# Replacements in a minibinder against ribosomal protein uL11m

The target is large ribosomal subunit protein uL11m from Sar, or possibly one domain of it.

Target sequence: MSVKGVVRLRVLAGKAAPSPAIGQALGPLGVNMMEFCKSFNDRTSQFTPGIPIPVQLTAMNDRTFTYATKTPPTTWFLKKAAQVSAGSELAGQKEVGSVTLRHVYEIAKVKQQDELLDYIELESLCKSIIGTARSMGLKVVDK

Starting binder sequence: ESFESRVVERFGKREWDKYPDDDDYIVVFYVEDGKAKVRVIFEEPNPENEELKEKVKEELEEFEEEMKNQ

Here is the predicted structure of the unmutated complex.
């Protein structure tokens, strides 16, 4: 069996539904959009609805597919943490906002569950997350 | 397993640090007419869509050449 295509998309937990964009992505590959949506919603039923879940779907030439879900994006976690620390007006802007090293540590623990990240030392993940926070314009504070 | 199918599978799983990963877009890597190709699908059109499309196409072409030279 050969890979017909690979799809990278982000779907809200528990809220997968047929859409023009998903249809344009999956239809040409022969993937049943409804089957994917039902499977995804069942698999993500344990999460708070609306949390963005990165998905990597692999479509095969025999019209079958598999997919893997990842933990929510690091930027999503950092925006949520910054809102708790500085209020919503500062979230997502290049102005001063902050996250703590404790927030970074907790995010790293969650991200370590990803298949592609589970071999990486926790300290190294924290450094990567700090770099992402600084790219977003967030200040990392020692508290 | 064809060469192009392996290119699509491997390239589609690369980490995309320099692309937005929390935007509402879908990237499809696929094989058509024996060639590896990419589509980028946005819910809303915007000027960054075309720049992103071109960057992803260039990355795929470079990656395909790297795999040929292995």
């Amino acid at each position: 069996m050969s890979v017909k295509g690979v799809v990278r998309l982000r779907v809200l937990a528990g809220k997968a539904a047929p859409s023009p964009a998903i249809g344009q992505a999956l239809g040409p590959l022969g993937v049943n959009m409804m089957e994917f949506c039902k499977s995804f919603n069942d698999r993500t039923s344990q999460f708070t609805p609306g949390i963005p879940i990165p998905v990597q779907l692999t479509a095969m030439n025999d019209r079958t597919f598999t997919y893997a879900t990842k933990t929510p994006p690091t930027t999503w976690f950092l925006k949520k943490a910054a809102q708790v620390s500085a209020g919503s007006e500062l979230a997502g802007q290049k102005e001063v906002g902050s996250v703590t090293l404790r927030h970074v540590y907790e995010i790293a623990k969650v991200k370590q569950q990803d298949e592609l990240l589970d071999y990486i030392e926790l300290e190294s993940l924290c450094k990567s997350i700090i770099g992402t926070a600084r790219s977003m314009g967030l200040k990392v504070v020692d508290k | 397993e064809s060469f192009e199918s392996r290119v699509v599978e491997r390239f589609g799983k690369r980490e995309w640090d320099k692309y937005p990963d929390d935007d509402d877009y879908i990237v499809v890597f696929y094989v058509e007419d024996g060639k590896a190709k990419v589509r980028v699908i946005f819910e809303e059109p915007n000027p960054e869509n075309e720049e992103l499309k071109e960057k992803v196409k260039e990355e795929l072409e470079e990656f395909e050449e790297e795999m040929k030279n292995q």

All structures and outcomes here are computer predictions, with binding judged by how a model scores the interface rather than by measurement.

## Trial 1

What does E1S do at the binder's first residue, where glutamate rests against target S2?

Predicted affinity increases, and this design becomes the current lead. The serine touches the same target residue, so the contacts do not explain the gain.

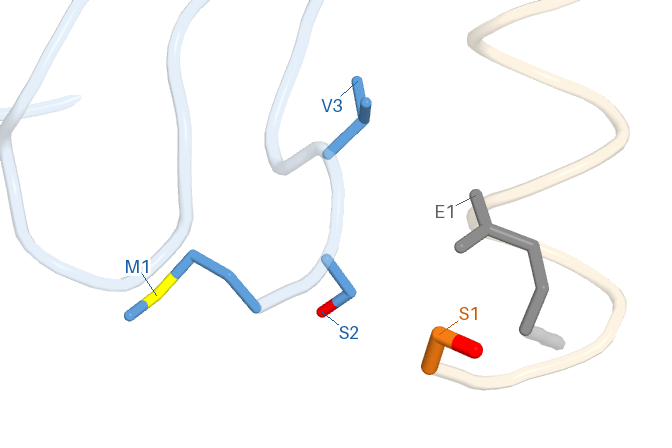
E1S with target M1, S2 and V3, showing the old side chain in gray, the new one in orange and target residues in blue. These views use one predicted model apiece and draw its polar contacts as dashes; a bond that most other predictions lack is treated as absent in the text.

## Trial 2

Binder V27, in the first strand, shares a backbone hydrogen bond with target R8. How does V27A fare?

Computed binding goes down sharply, so valine stays. Alanine keeps that bond, but the binder shifts. Binder F29 gains contact with target V6, while binder I26 leaves target A25, and binder R14 and V31 lose backbone hydrogen bonds to target R8 and K4, respectively. Valine's preference for strands may help hold this segment in place.

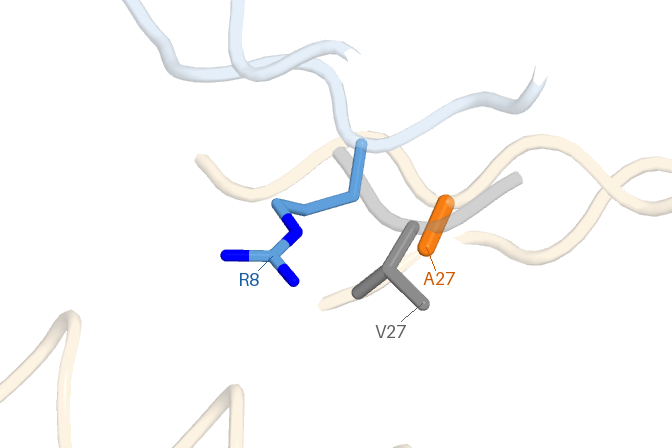
V27A beside target R8.

## Trial 3

Binder V28 lies against target V7 and A25. What happens when V28I adds a carbon to this side chain?

The design is superior by the score and becomes the current lead, carrying E1S and V28I. Isoleucine meets the same partners, probably filling the nonpolar space more fully while keeping the branched shape that suits a strand.

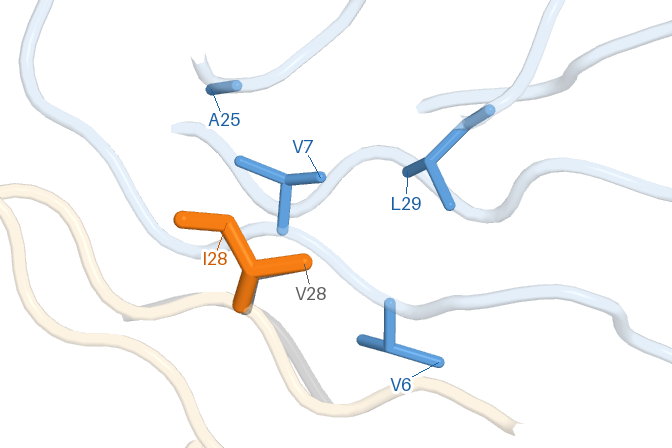
V28I among target V6, V7, A25 and L29.

## Trial 4

The backbone of binder F29 pairs with that of target V6. What follows when F29Y adds a hydroxyl to its ring?

Predicted affinity decreases greatly, and the current lead is unchanged. The variant cannot be placed reliably on the target. Tyrosine could make the same backbone bond, so the trouble may lie in accommodating the polar hydroxyl.

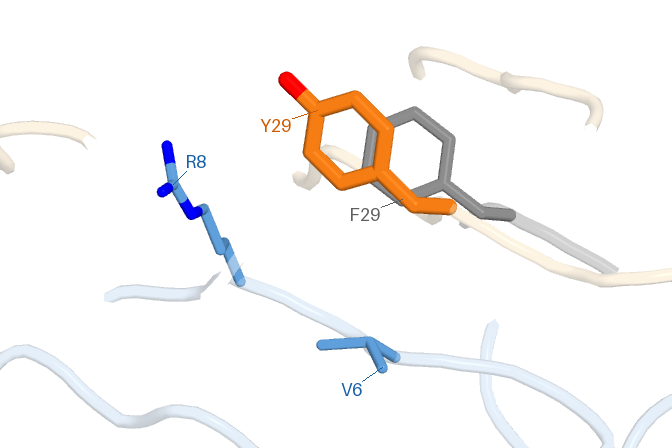
F29Y with target V6 and R8.

## Trial 5

Binder V27 still pairs with the backbone of target R8. What does V27A do now that its neighbor is I28?

It is again computed to be highly unfavorable, and is dropped. This time no dependable bound arrangement emerges. The larger neighbor apparently cannot make up for the support valine gives the strand.

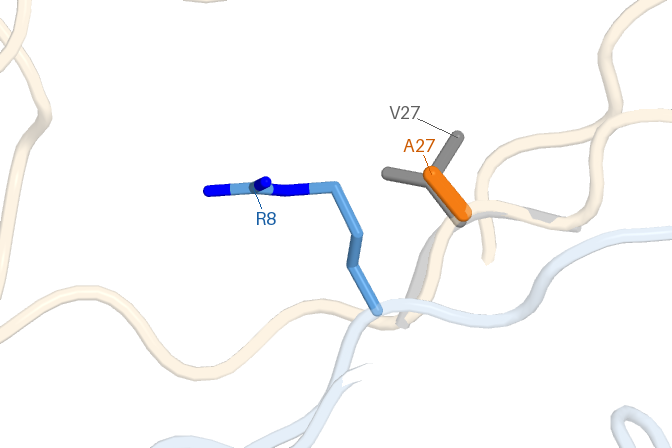
V27A in the I28 binder, next to target R8.

## Trial 6

Binder D21 sits in a loop, grazing target R10 and P73. What comes of reversing its charge with D21K?

The variant is far inferior by the score, so aspartate stays. The binder's placement becomes uncertain. Lysine may be repelled by target R10, since charges can interact even with little direct contact.

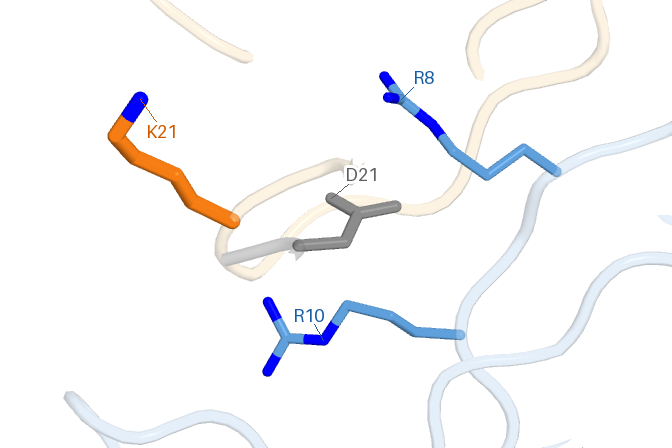
D21K near target R8 and R10, with the variant overlaid on the earlier design's pose.

## Trial 7

In the current lead, W16 of the binder's first helix nestles against target P54, V55, Q56, A68, T69 and K70, with a backbone hydrogen bond to that lysine. How does W16M compare?

Computed binding goes down steeply, and tryptophan is kept. Methionine leaves this patch for target R8, and a new salt bridge between binder D17 and target K70 does not compensate. A thin, flexible chain probably cannot cover the surface as the broad indole ring does.

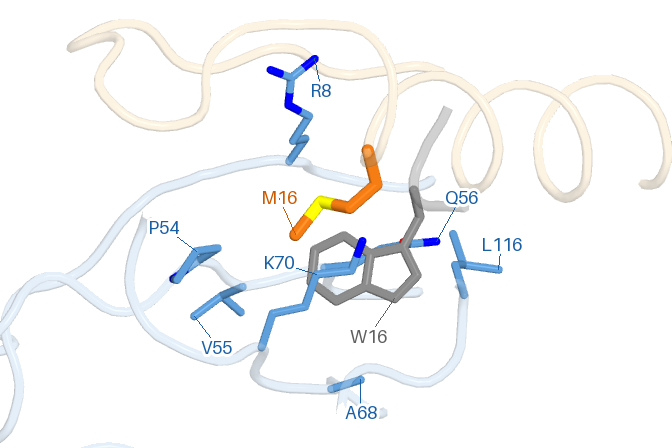
W16M with target R8, P54, V55, Q56, A68, K70 and L116.

## Trial 8

Binder K13, in the same helix, makes only glancing contact with target Q56. What is the effect of K13R, which keeps the positive charge?

Predicted affinity decreases markedly, so lysine remains. The binder moves, with arginine brushing target L116 and Y119 and binder E43 meeting target A21. The bulkier charged group may encourage a less suitable orientation.

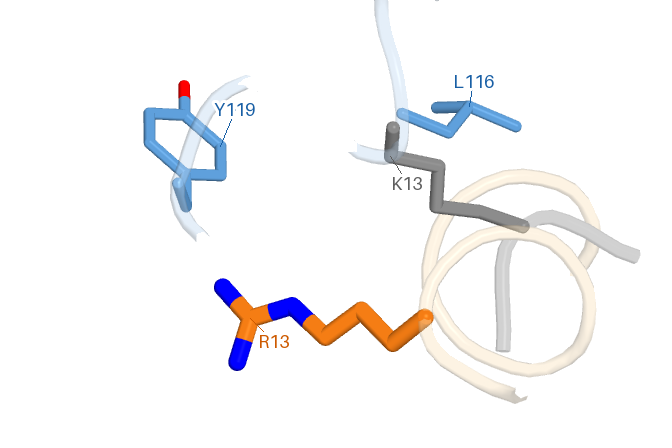
K13R near target L116 and Y119, with the old binder overlaid on the new pose.

## Trial 9

Binder loop residue Y19 lightly touches target K70. What happens when Y19F removes its hydroxyl?

The replacement is computed to be unfavorable and is not kept. Phenylalanine has no consistent target partner, although binder E43 gains contact with target A21. The hydroxyl may help position the loop, but the contacts give little evidence.

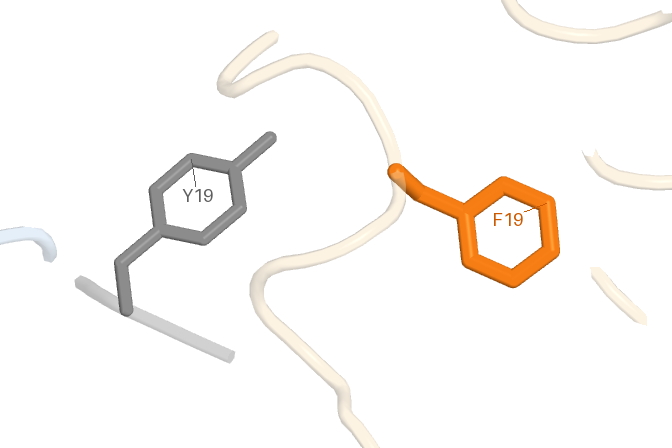
Y19F with the old binder overlaid on the new pose and no target residue near enough to draw.

## Trial 10

Binder I26, in the first strand, sits against target L9 and A21. How does I26L, a replacement of equal size, perform?

It is much inferior by the score, and isoleucine stays. Leucine retains target L9 but loses A21 as the binder shifts. Both side chains are hydrophobic, which suggests that the position of the branch matters here.

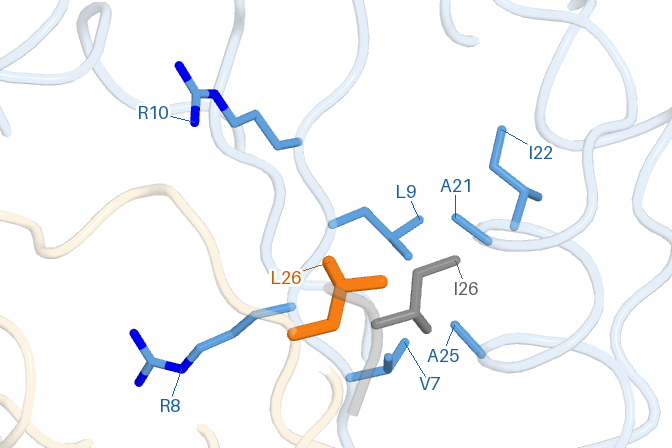
I26L among target V7, R8, L9, R10, A21, I22 and A25.

## Trial 11

What if Y19V removes the ring from binder Y19, which just reaches target K70?

Computed binding goes down a long way, and the current lead stands. Valine finds no lasting target contact, and the binder repositions. Binder E9 loses its contact with target V3, and binder D23 its backbone hydrogen bond to target R10. Taken with the smaller loss from Y19F, this suggests that both ring and hydroxyl help organize the loop.

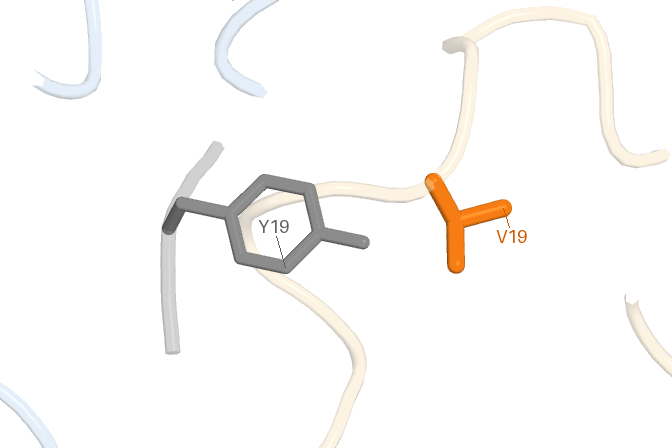
Y19V with the old binder superimposed on the new pose and no target residue within drawing range.

## Trial 12

Binder W16 covers the target patch that includes P54, A68 and K70. What does W16P do there?

Predicted affinity decreases drastically, so tryptophan remains. The model finds no trustworthy complex. Proline removes the aromatic surface and lacks a backbone amide hydrogen, so it may also disturb the helix.

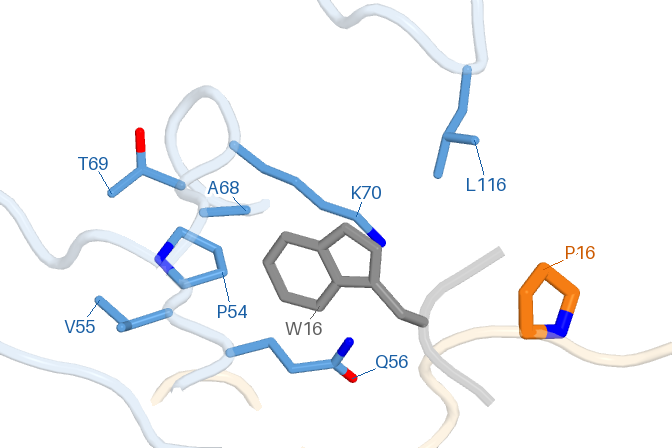
W16P overlaid on the earlier design's pose, with target P54, V55, Q56, A68, T69, K70 and L116.

## Trial 13

Binder I41 reaches from the second strand to target Q24 and A25, both in a helix. How does the design respond to I41P?

The replacement is computed to be strongly unfavorable and is discarded. No bound position is well supported. Proline probably disrupts the strand's hydrogen bonding as well as removing isoleucine's fit against the helix.

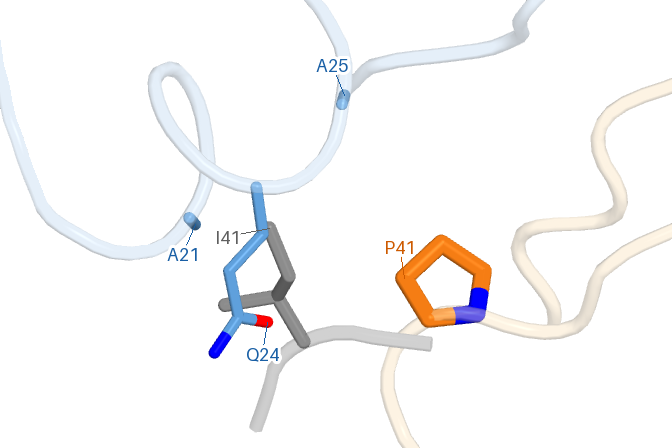
I41P facing target A21, Q24 and A25.

## Trial 14

Binder I28 contacts target V7 and A25. What results when I28Y puts a larger side chain here?

Computed binding goes down heavily, and isoleucine is retained. How the variant would sit on the target is unclear. The site seems to have room for one carbon more than valine, but not for a long ring with a polar tip.

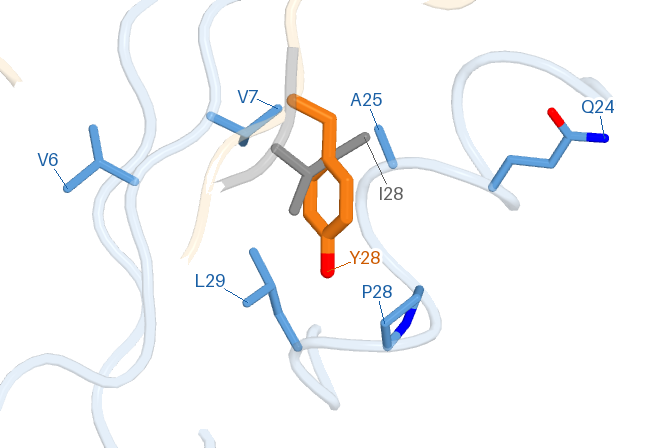
I28Y with target V6, V7, Q24, A25, P28 and L29.

## Trial 15

Binder Y30, in the first strand, skims target K4, G5 and L29. What happens when Y30G removes its side chain?

The design is far inferior by the score, so tyrosine stays. Glycine keeps faint contact with target K4 and G5 but loses L29. Elsewhere, binder D21 meets target P54, and binder D24 forms a salt bridge with target R10. Glycine's flexibility may loosen the strand enough to outweigh those additions.

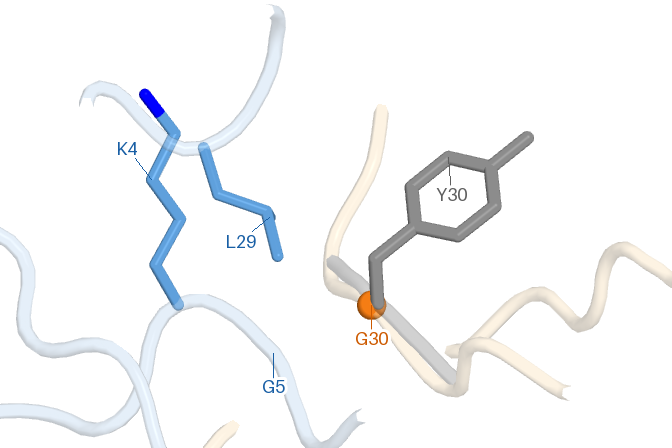
Y30G beside target K4, G5 and L29.

## Trial 16

Binder loop residue D24 has marginal contact with target R10 in the current lead. How does D24W turn out?

Predicted affinity decreases sharply, and aspartate is kept. The modelled complex is too uncertain to interpret. Losing a negative charge near arginine, crowding the loop, or both could be responsible.

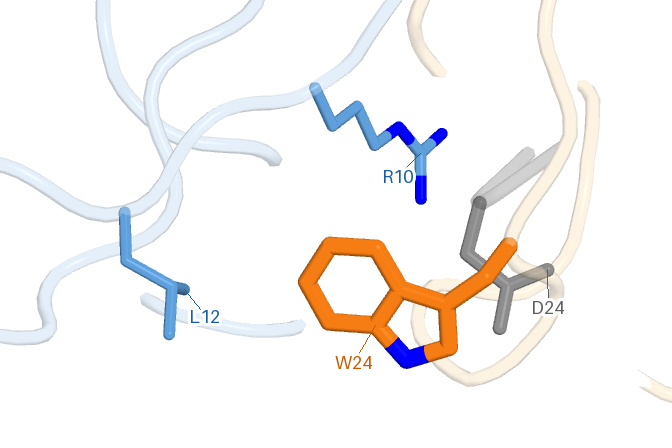
D24W near target R10 and L12.

## Trial 17

What does Y30T do, putting a small branched residue where binder Y30 brushes target K4, G5 and L29?

This replacement is computed to be very unfavorable, leaving the current lead in place. The binder has no reliable placement. Threonine generally suits strands, so flexibility alone is unlikely to explain both losses at this position. The tyrosine side chain itself may support the fold or the interface's edge.

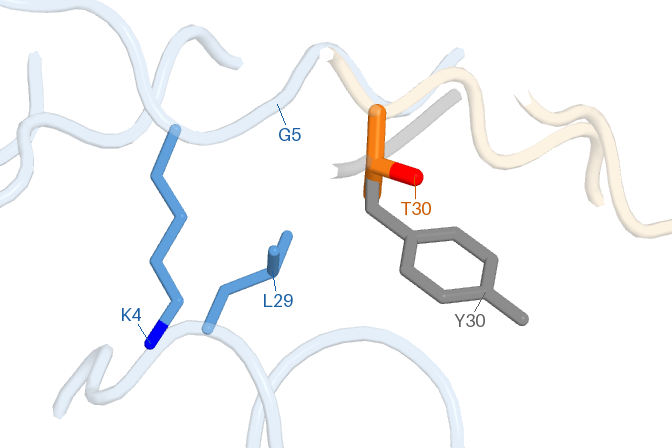
Y30T with target K4, G5 and L29.

## Trial 18

Binder V27 bonds to the backbone of the positively charged target R8. What comes of introducing a negative charge with V27D?

Computed binding goes down greatly, and valine remains. The model cannot settle on a convincing complex. Aspartate, like alanine, is less hydrophobic and less suited to strands than valine, which probably matters more than any attraction to arginine.

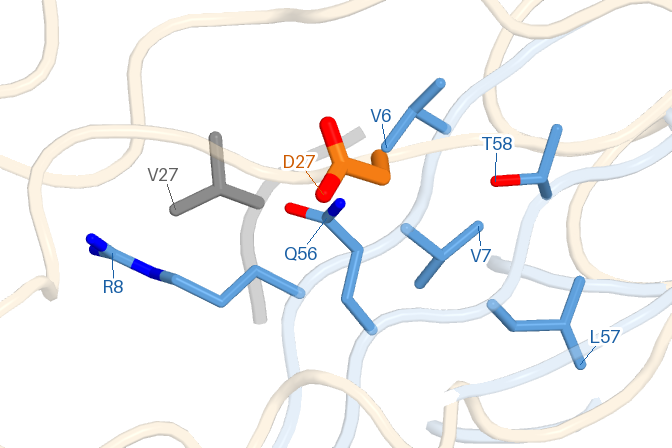
V27D overlaid on the earlier design's pose, with target V6, V7, R8, Q56, L57 and T58.

## Trial 19

Binder I41 leans on target Q24 and A25. How does I41T, which keeps a branch next to the backbone, compare?

Predicted affinity decreases by a wide margin, so isoleucine stays. Threonine only grazes target Q24 and loses A25. It is probably too short and polar to cover this face of the helix.

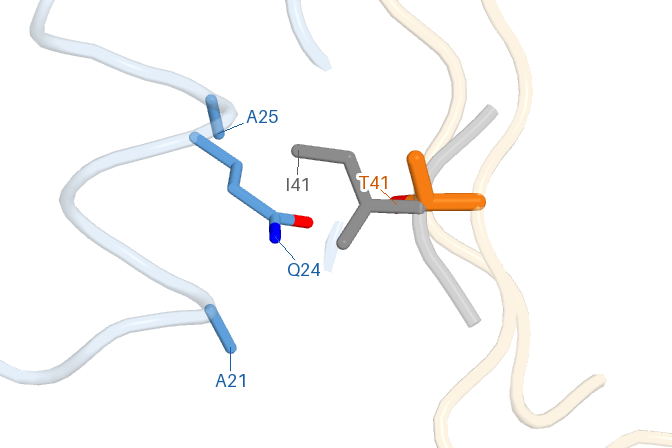
I41T beside target A21, Q24 and A25.

## The final design and what the predictions favor

The best design overall carries E1S and V28I. It is far superior to the start by the score, and its interface is predicted with confidence.

Final binder sequence: SSFESRVVERFGKREWDKYPDDDDYIVIFYVEDGKAKVRVIFEEPNPENEELKEKVKEELEEFEEEMKNQ

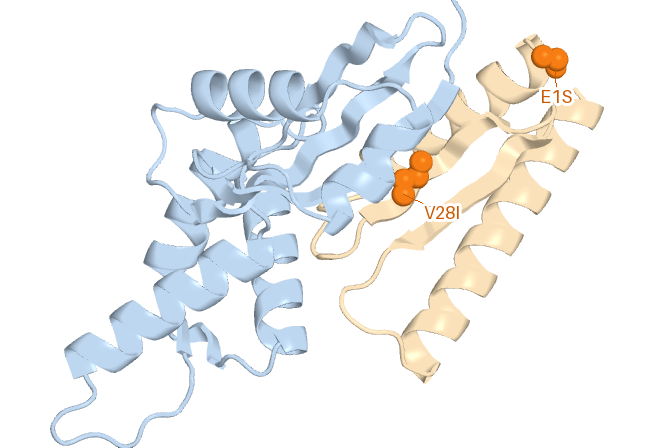
The whole final complex, with the target in pale blue, the binder in pale orange and the side chains changed by E1S and V28I as orange spheres.

The predictions favor a binder strand that pairs with the target's, joining the backbones of binder V27, F29 and V31 to target R8, V6 and K4. Side chains matter along this strand too: valine at 27, phenylalanine at 29 and tyrosine at 30 are preferred over every alternative tried.

They also favor branched hydrophobic residues facing the target's strand and neighboring helix. Binder I26 meets target L9 and A21, binder I28 meets target V7 and A25, and binder I41 meets target Q24 and A25. Binder W16 supplies a broad aromatic surface for the target patch around P54 and K70. Near target R8 and R10, an acidic binder loop is favored, including D21, D24 and the salt-bridging D23. At the margins, the preferred binder residues are S1, K13 and Y19, for less evident reasons.

The predictions argue against proline at binder positions 16 and 41, smaller side chains at 16, 19, 27, 30 and 41, tyrosine at 28, and lysine at 21 or tryptophan at 24. They also caution against assuming that a similar side chain, such as leucine at 26, will fit, or that a position with little target contact is free to change.